Editing a nanobody against a bacterial RNA 2',3'-cyclic phosphodiesterase

The target, RNA 2',3'-cyclic phosphodiesterase from an unclassified bacterium: MRLRLFIALPLTSGLKKKVIFLEEKIEKKIGFKLNWIKPENLHLTLLFLGYLSFDDFLKINQIFDNFPWNEERFLKAFQLKIKKIDFGPPGKNSMIWLYLEKDKRLEELKNKFEEILEEMKINYKKEEREFLPHINLCRLKNKKINQEIREELNWGVIFNKIILFESTLKKEGAEYTPHKIIELKEITNL

The starting nanobody (numbered sequentially, with no antibody numbering scheme): QVQLVESGGGLVQAGGSLRLSCAASGRTDSIFNMGWFRQAPGKERDIVAAIFLPNGRTYYADSVKGRFTISRDNAKNTVYLQMNSLKPEDTAVYYCNAGGSSISPKRDGGSWGQGTQVTVSS

Predicted starting complex, target first:
């Protein structure tokens, strides 16, 4: 058995209406409809793992079960800022992205996951490009958009879960099944 | 905050059968998979079987394929391991595990049961 896996922080419901409004604004500007990723599937991808064996899946379950690996800096939810909407990745423009600010603790979390995966000899597909935190809204699939879609944003967002997802390809698009959830501690005023 | 209670272990002769049960309670709505693991003395805890609750897919270790069957009750809170044609090498403590949402940091929160001994004699 092989599973197509990724680790992600799901978008909380508080921004889904804002995203839908922005998507409609883009469609009015470009004059045609796009196949937007469903609001419930919006997420910040931390790591793509690719197709892994069931034995590797069990090792990843242990990584999730041992969170935060004696690293208390990972316990709190992430409060981040969405800076803009634009085409992505830079230079390819094959998607429409919400771009997030860089965050040191988020990058350290990604690096810690990679470190443990490598220590446990899990043969995942390591991304060698710079980590650009983003939320994918749409894959363009050869559609050409000549209009500028860039818009500066200043949206606060809270990510309070880390999820091990399995991706299954369906005719209507990808279906995501959670296998492990880490619930991060809520941000408190004190 | 899932509690797991295993039952059904015991002593059985080789070729015999046992049925293990794992009853889940607490926040069971956040469970996405359940599995059976076993640990023989001096060995690491190994997977025996798993069931993925959203789609009902099952996994079996090669050593138990065709002999063991994992299933669930339609009530969705109990998972069974039917163990047939038991061998002395099946002797171990059997643990139930539930995968899903967990509170951070990791605590003993009922992800694992206490274990049930299975002893298969020649």
């Amino acid at each position: 058995m092989r599973l197509r896996l990724f680790i992600a922080l799901p978008l909380t419901s508080g921004l889904k209406k804002k995203v839908i409004f922005l998507e409609e604004k883009i469609e009015k500007k470009i004059g045609f409809k796009l196949n937007w990723i469903k609001p419930e599937n919006l997420h910040l991808t931390l790591l793509f793992l690719g197709y892994l064996s069931f034995d590797d899946f069990l090792k990843i379950n242990q990584i999730f079960d041992n969170f935060p690996w004696n690293e208390e800096r990972f316990l709190k939810a992430f409060q981040l800022k969405i800076k803009k909407i634009d085409f992505g990745p830079p230079g390819k423009n094959s998607m429409i992205w919400l771009y997030l600010e860089k965050d040191k603790r988020l990058e350290e979390l990604k690096n810690k996951f990679e470190e443990i995966l490598e220590e446990m000899k899990i043969n995942y597909k390591k991304e060698e490009r710079e980590f650009l935190p983003h939320i994918n809204l749409c894959r363009l699939k050869n559609k050409k958009i000549n209009q500028e879609i860039r818009e500066e944003l200043n949206w606060g967002v809270i990510f309070n879960k880390i999820i091990l997802f399995e991706s299954t390809l369906k005719k209507e698009g990808a279906e995501y099944t959670p296998h492990k959830i880490i619930e991060l501690k809520e941000i408190t005023n004190l | 905050q899932v509690q797991l209670v295993e039952s059904g272990g015991g002593l059985v002769q080789a070729g015999g059968s046992l049925r293990l049960s794992c009853a889940a309670s607490g926040r069971t709505d956040s469970i996405f998979n359940m599995g059976w693991f076993r640990q023989a003395p001096g060995k690491e805890r190994d997977i025996v079987a798993a069931i993925f609750l959203p789609n009902g897919r099952t996994y079996y270790a090669d050593s138990v394929k065709g002999r063991f069957t994992i299933s669930r009750d339609n009530a969705k809170n109990t998972v069974y391991l039917q163990m047939n044609s038991l061998k002395p090498e099946d002797t171990a403590v059997y643990y139930c595990n539930a995968g899903g949402s967990s509170i951070s940091p990791k605590r003993d929160g009922g992800s694992w049961g206490q274990g049930t001994q299975v002893t298969v004699s020649s």

All structures here were computed, and every binding outcome is a prediction from a modelled interface, not a measurement.

Step 1. Model output for Arg57→Pro: severely impaired binding to the target. In the starting design, this CDR2 arginine formed a salt bridge with Glu166 on a target strand. Proline has no charge to offer and also restricts the backbone, so either effect could have been responsible. The variant could not be placed reliably on the target, and the starting design remained the incumbent.

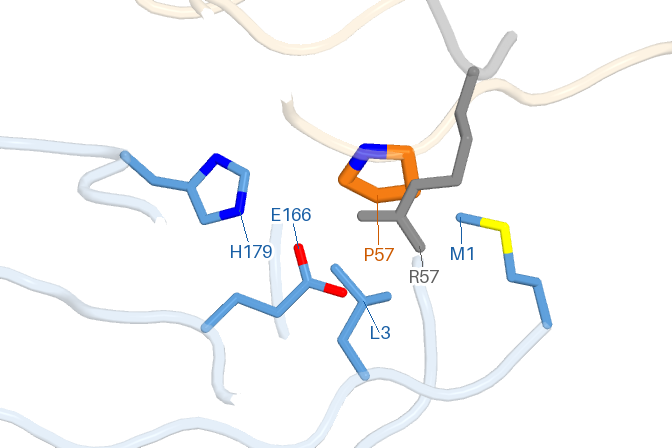
Arg57→Pro near target Met1, Leu3, Glu166 and His179, with the old side chain in gray, the new one in orange and target residues in blue. Throughout, dashed lines are the polar contacts of just the one model drawn; only those that persist from model to model count as bonds in the text.

Step 2. As far as binding the target goes, Phe52→Arg was predicted to be highly detrimental. Phe52, also in CDR2, had nestled among the target's Met1, Leu3, Phe54, Phe57 and His179. That largely nonpolar patch suits an aromatic ring and is probably a costly place to bury a charge. No dependable binding mode emerged for the arginine variant, and the edit was dropped.

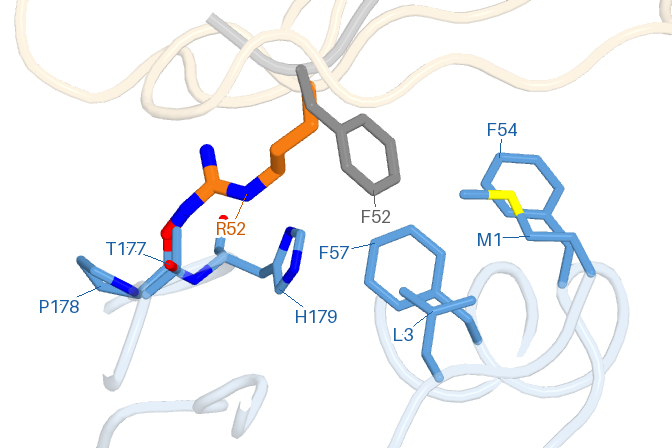
Phe52→Arg with target Met1, Leu3, Phe54, Phe57 and His179.

Step 3. The Arg57→Lys/Ser101→Val/Pro105→Val variant was predicted to be a much weaker binder than the incumbent. Lysine kept the positive charge at position 57, but it is shorter than arginine and may have paired less well with target Glu166. In CDR3, Ser101 had only grazed target Ile181, and Pro105 had no consistent partner. With several edits at once and no trustworthy complex to inspect, the loss could not be pinned on any one of them. None was kept.

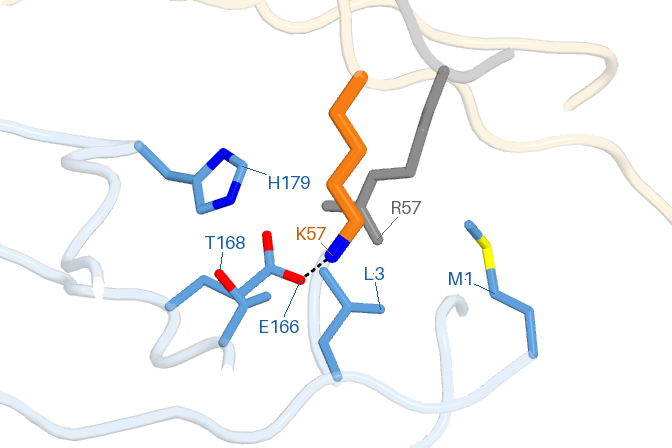
Arg57→Lys with target Met1, Leu3, Glu166, Thr168 and His179.

Step 4. Model output for Pro105→Arg: impaired binding to the target. The proline had made no lasting contact, and the variant's placement was too uncertain to show what arginine did instead. The contacts therefore did not explain the result, though proline may have helped to shape CDR3. The incumbent stayed.

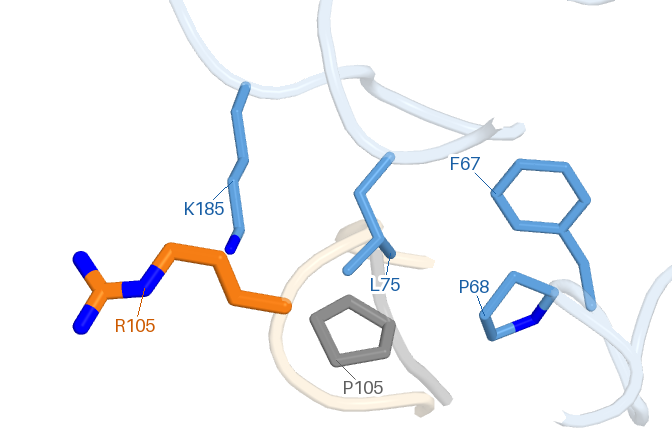
Pro105→Arg with target Phe67, Pro68, Leu75 and Lys185.

Step 5. For binding the target, Asn33→Leu was predicted to be highly beneficial. The CDR1 asparagine had only brushed target His179, whereas leucine lay against the ring of target Phe57. The nanobody also shifted, so that the backbone of its Gly99 hydrogen-bonded to target Asn61 and its Ile103 met target Gln62. A nonpolar side chain was plausibly a better match for this aromatic surface than an amide, although the new CDR3 contacts may have supplied part of the gain. This variant became the incumbent.

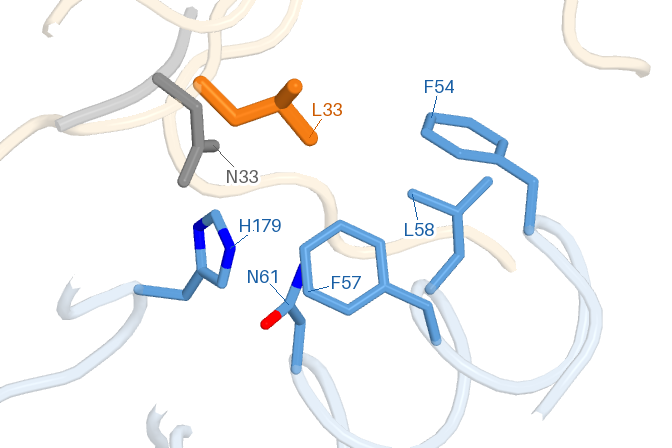
Asn33→Leu with target Phe54, Phe57, Leu58, Asn61 and His179.

Step 6. The Pro105→Arg variant, now made on the Leu33 background, was predicted to be a weaker binder than the incumbent. Neither the proline nor the arginine engaged the target consistently, so again the contacts offered no explanation. A cost on both backgrounds suggested an indirect effect, perhaps from losing proline's grip on the loop conformation. Pro105 was retained.

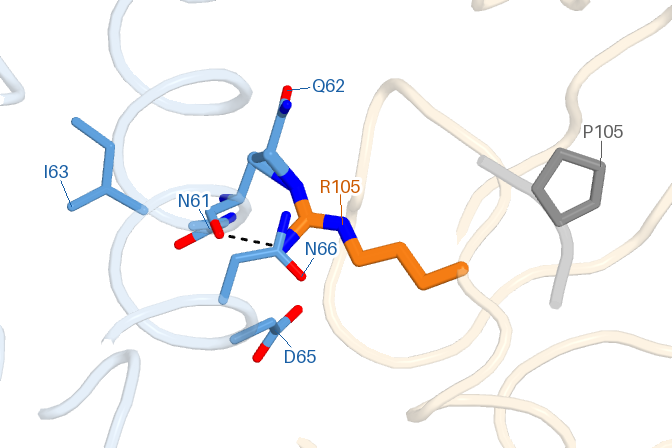
Pro105→Arg with target Asn61, Gln62, Ile63, Asp65 and Asn66, the old binder laid onto the new pose.

Step 7. Model output for Phe52→Leu: impaired binding to the target. Of the patch that phenylalanine had covered, leucine reached only target Met1, giving up Leu3, Phe54, Phe57 and His179. The binder's Arg57 gained a hydrogen bond to the backbone of target Arg2, but its Gly99 lost backbone hydrogen bonds to target Asn61 and Lys180, and its Ile103 left target Gln62. Taken with step 2, this suggested that the site wanted the size and flat face of a ring, with hydrophobicity alone falling short. The edit was discarded.

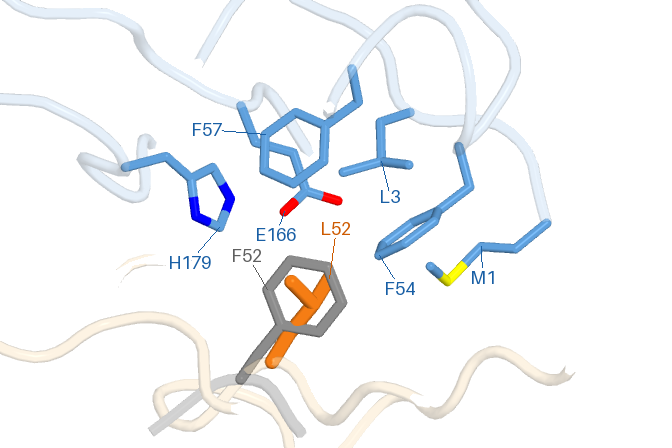
Phe52→Leu with target Met1, Leu3, Phe54, Phe57, Glu166 and His179.

Step 8. As for binding the target, Tyr59→Ile was predicted to be very detrimental. This CDR2 tyrosine had rested against the target's Met1 and Phe54. Isoleucine is shorter and lacks an aromatic face, so it probably could not cover the same surface, though the modelling gave no reliable complex in which to check. The incumbent was unchanged.

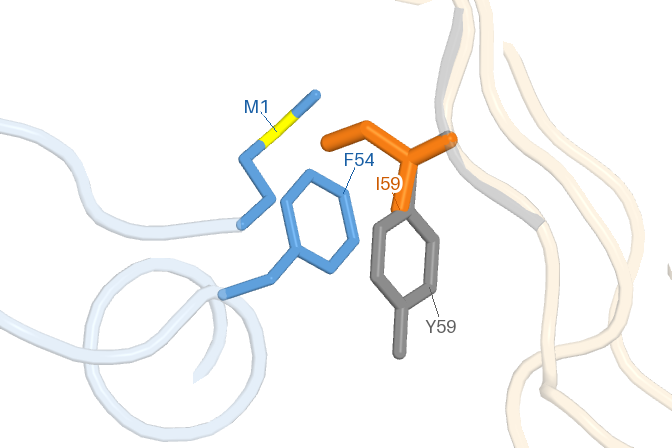
Tyr59→Ile with target Met1 and Phe54, the variant laid onto the earlier design's pose.

Step 9. The Phe32→Met variant was expected to bind far more weakly than the incumbent. Phe32 in CDR1 had lain along target Pro178, His179 and Ile181. Methionine is nonpolar too, but it is slim and flexible, and may have been a poor substitute for a broad, rigid ring. Its position on the target was left unresolved, and Phe32 stayed.

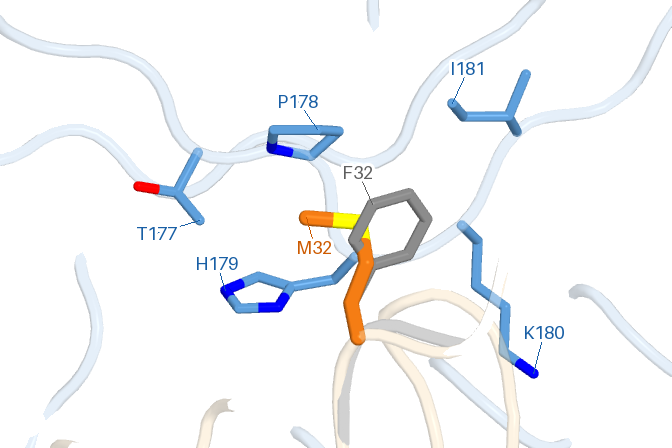
Phe32→Met with target Pro178, His179, Lys180 and Ile181, the variant laid onto the earlier design's pose.

Step 10. Model output for Leu33→Pro/Tyr59→Glu/Ser101→Glu: greatly impaired binding to the target. Pro33 still touched target Phe57, but Glu59 kept only target Met1 and lost Phe54. Ser101 had hydrogen-bonded to target Asp65, whereas Glu101 merely skimmed Asp65 and Asn66, possibly because like charges repel. The nanobody moved, bringing its Phe37 onto target Phe54 and its Ile47 and Ala50 onto target Met1, while its Phe32 came away from target Pro178, His179 and Ile181. Any of the edits could have contributed, and all were dropped.

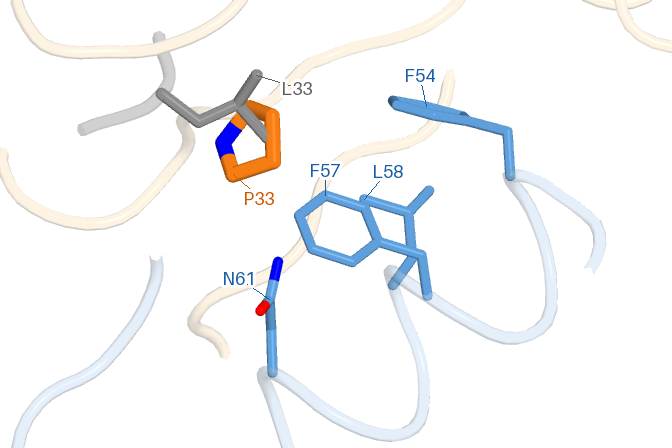
Leu33→Pro with target Phe54, Phe57, Leu58 and Asn61.

Step 11. Where binding the target was concerned, Tyr59→Leu was predicted to be strongly detrimental. No credible pose was found to replace the one in which tyrosine met target Met1 and Phe54. Leucine lacks isoleucine's branch next to the backbone, yet it too fared very badly, so branching was unlikely to be the whole problem in step 8. The missing ring or its reach seemed the likelier cause. The incumbent kept Tyr59.

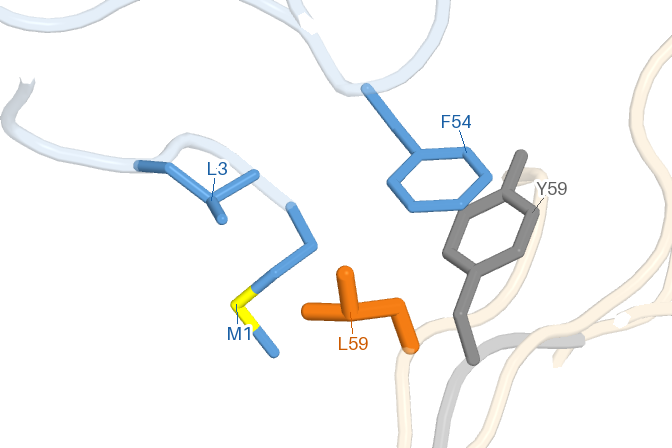
Tyr59→Leu with target Met1, Leu3 and Phe54.

Step 12. The Gly99→Gln variant was predicted to be a stronger binder than the incumbent. This CDR3 glycine had used its backbone to hydrogen-bond with target Asn61 and Lys180. Glutamine gave up Asn61 and bonded to Lys180 through its side chain, a natural pairing of an amide with an ammonium group. The pose shifted, and the backbone of the binder's Gly100 also bonded to Lys180. The binder's Phe32 traded target Pro178 and Ile181 for Phe57 and Lys180, while its Leu33 left target Phe57. The gain probably reflected this whole rearrangement around Lys180, and the variant took over as the incumbent.

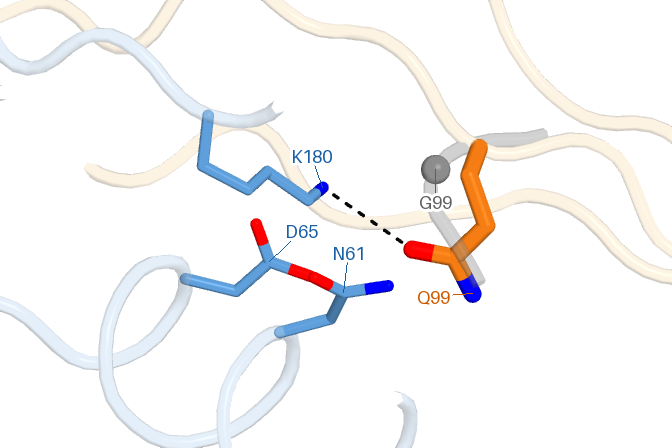
Gly99→Gln with target Asn61, Asp65 and Lys180.

Step 13. Model output for Arg107→Lys: essentially unaltered binding to the target. The CDR3 arginine had leaned on target Asp65, which lysine only grazed, and elsewhere the binder's Phe52 picked up target Met1. Either those small changes offset each other or this position cared little which basic residue it held. The edit was not carried forward.

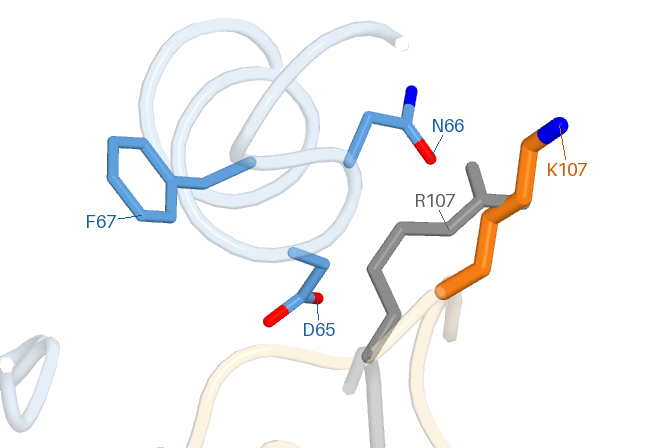
Arg107→Lys with target Asp65, Asn66 and Phe67.

Step 14. As far as binding the target goes, Ala50→Asp was predicted to be severely detrimental. The methyl group of this CDR2 alanine had sat against target Phe54. Aspartate would put a larger, charged group beside that ring, where it would probably be both crowded and stripped of water. The variant had no convincing placement on the target, and Ala50 stayed.

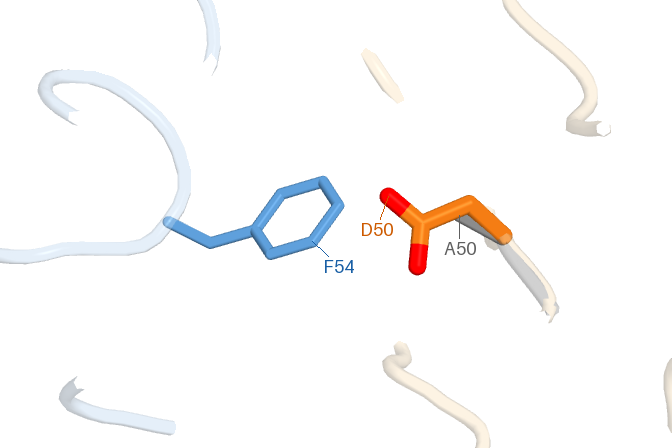
Ala50→Asp with target Phe54, the variant laid onto the earlier design's pose.

Step 15. The Ser101→Thr/Ser102→Ile/Ile103→Val variant was predicted to be a stronger binder than the incumbent. Positions 101 and 103 of CDR3 kept their backbone-to-backbone hydrogen bonds with Ile181 on a target strand. Thr101 added side-chain contact with Ile181, and Ile102 settled against the same residue, where serine had only skirted it and target Glu183. The smaller Val103 lost target Lys180 but held on to Phe64, Asp65, Ile181 and Ile182. Threonine, isoleucine and valine are all beta-branched and favor an extended backbone, so they may have supported strand-like pairing while covering more of Ile181. No edit was tested alone, so the credit went to the set, which became the incumbent.

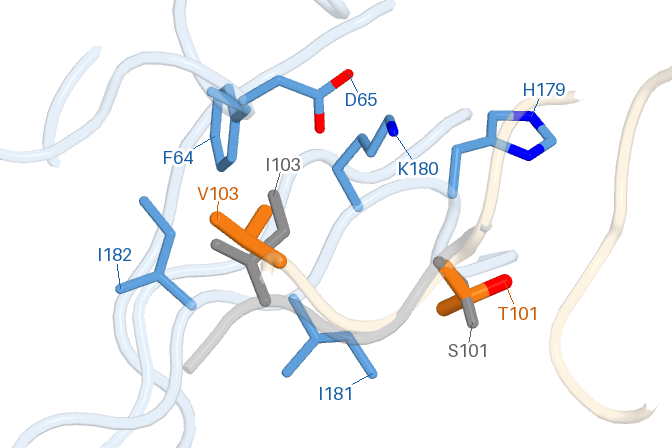
Ile103→Val and Ser101→Thr with target Phe64, Asp65, His179, Lys180, Ile181 and Ile182.

Step 16. Model output for Gly110→Ser: about the same binding to the target. Both residues made only glancing contact with target Asp65, which suggested a peripheral CDR3 position with room for a small side chain. New hydrogen bonds, from the binder's Thr101 to the backbone of target His179 and from its Gly109 backbone to target Lys180, brought no clear predicted gain. The incumbent stayed.

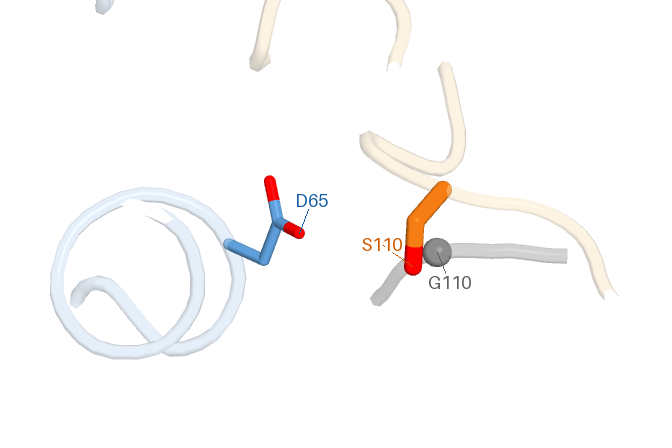
Gly110→Ser with target Asp65.

Step 17. For binding the target, Gly100→Asn was predicted to be neutral. Position 100 hydrogen-bonded to target Lys180 through its backbone, and asparagine did the same, which probably explains the indifference to the side chain. The binder's Thr101 gained contact with target His179, including a hydrogen bond to its backbone, while its Val103 lost target Asp65. The edit was not kept.

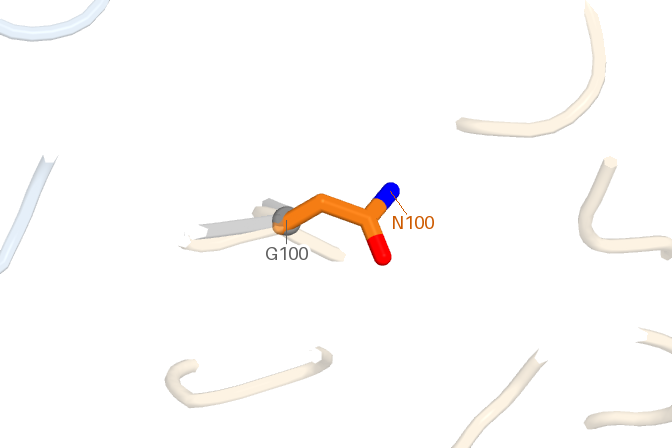
Close-up of Gly100→Asn, with no target residue near enough to be drawn.

The best design overall came from step 15 and carried Asn33→Leu/Gly99→Gln/Ser101→Thr/Ser102→Ile/Ile103→Val. It was predicted to bind far better than the starting nanobody, with a confidently modelled interface.

Its sequence: QVQLVESGGGLVQAGGSLRLSCAASGRTDSIFLMGWFRQAPGKERDIVAAIFLPNGRTYYADSVKGRFTISRDNAKNTVYLQMNSLKPEDTAVYYCNAQGTIVSPKRDGGSWGQGTQVTVSS

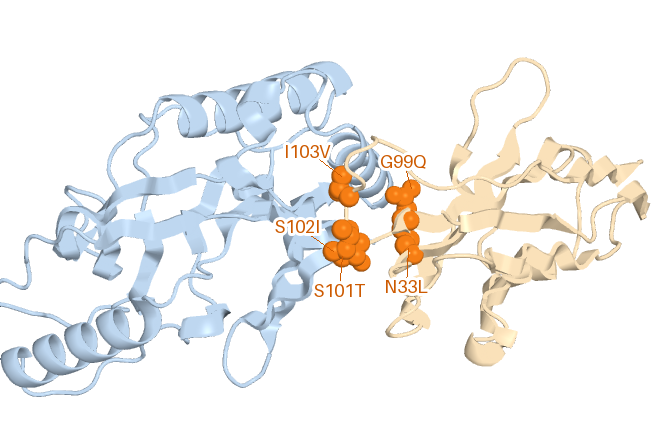
The final complex, with the target in pale blue, the binder in pale orange and the side chains that differ from the start as orange spheres.

For this target, the predictions favored nonpolar cover over the helical surface formed by Phe54, Phe57 and Leu58. In the final model that came from the binder's Phe32, Leu33, Ala50, Phe52 and Tyr59, joined by framework Phe37 and Ile47, whose importance was never tested. The best choices tried were aromatic rings at 32, 52 and 59, leucine at 33 and a small, uncharged residue at 50. Beside this patch, the predictions favored keeping binder Arg57 in its salt bridge with target Glu166.

The other anchor was the target strand from His179 to Ile182. Here the predictions favored a hydrogen-bonding side chain such as glutamine at binder position 99, facing target Lys180, followed by a beta-branched run at 101 to 103 lying along target Ile181. Binder positions 100, 107 and 110 tolerated the substitutions tried, without gain. The edits to avoid, by these predictions, were charges at 50 or 52, non-aromatic replacements for the three rings, proline at 57, and arginine in place of Pro105, even though that proline made no consistent contact with the target.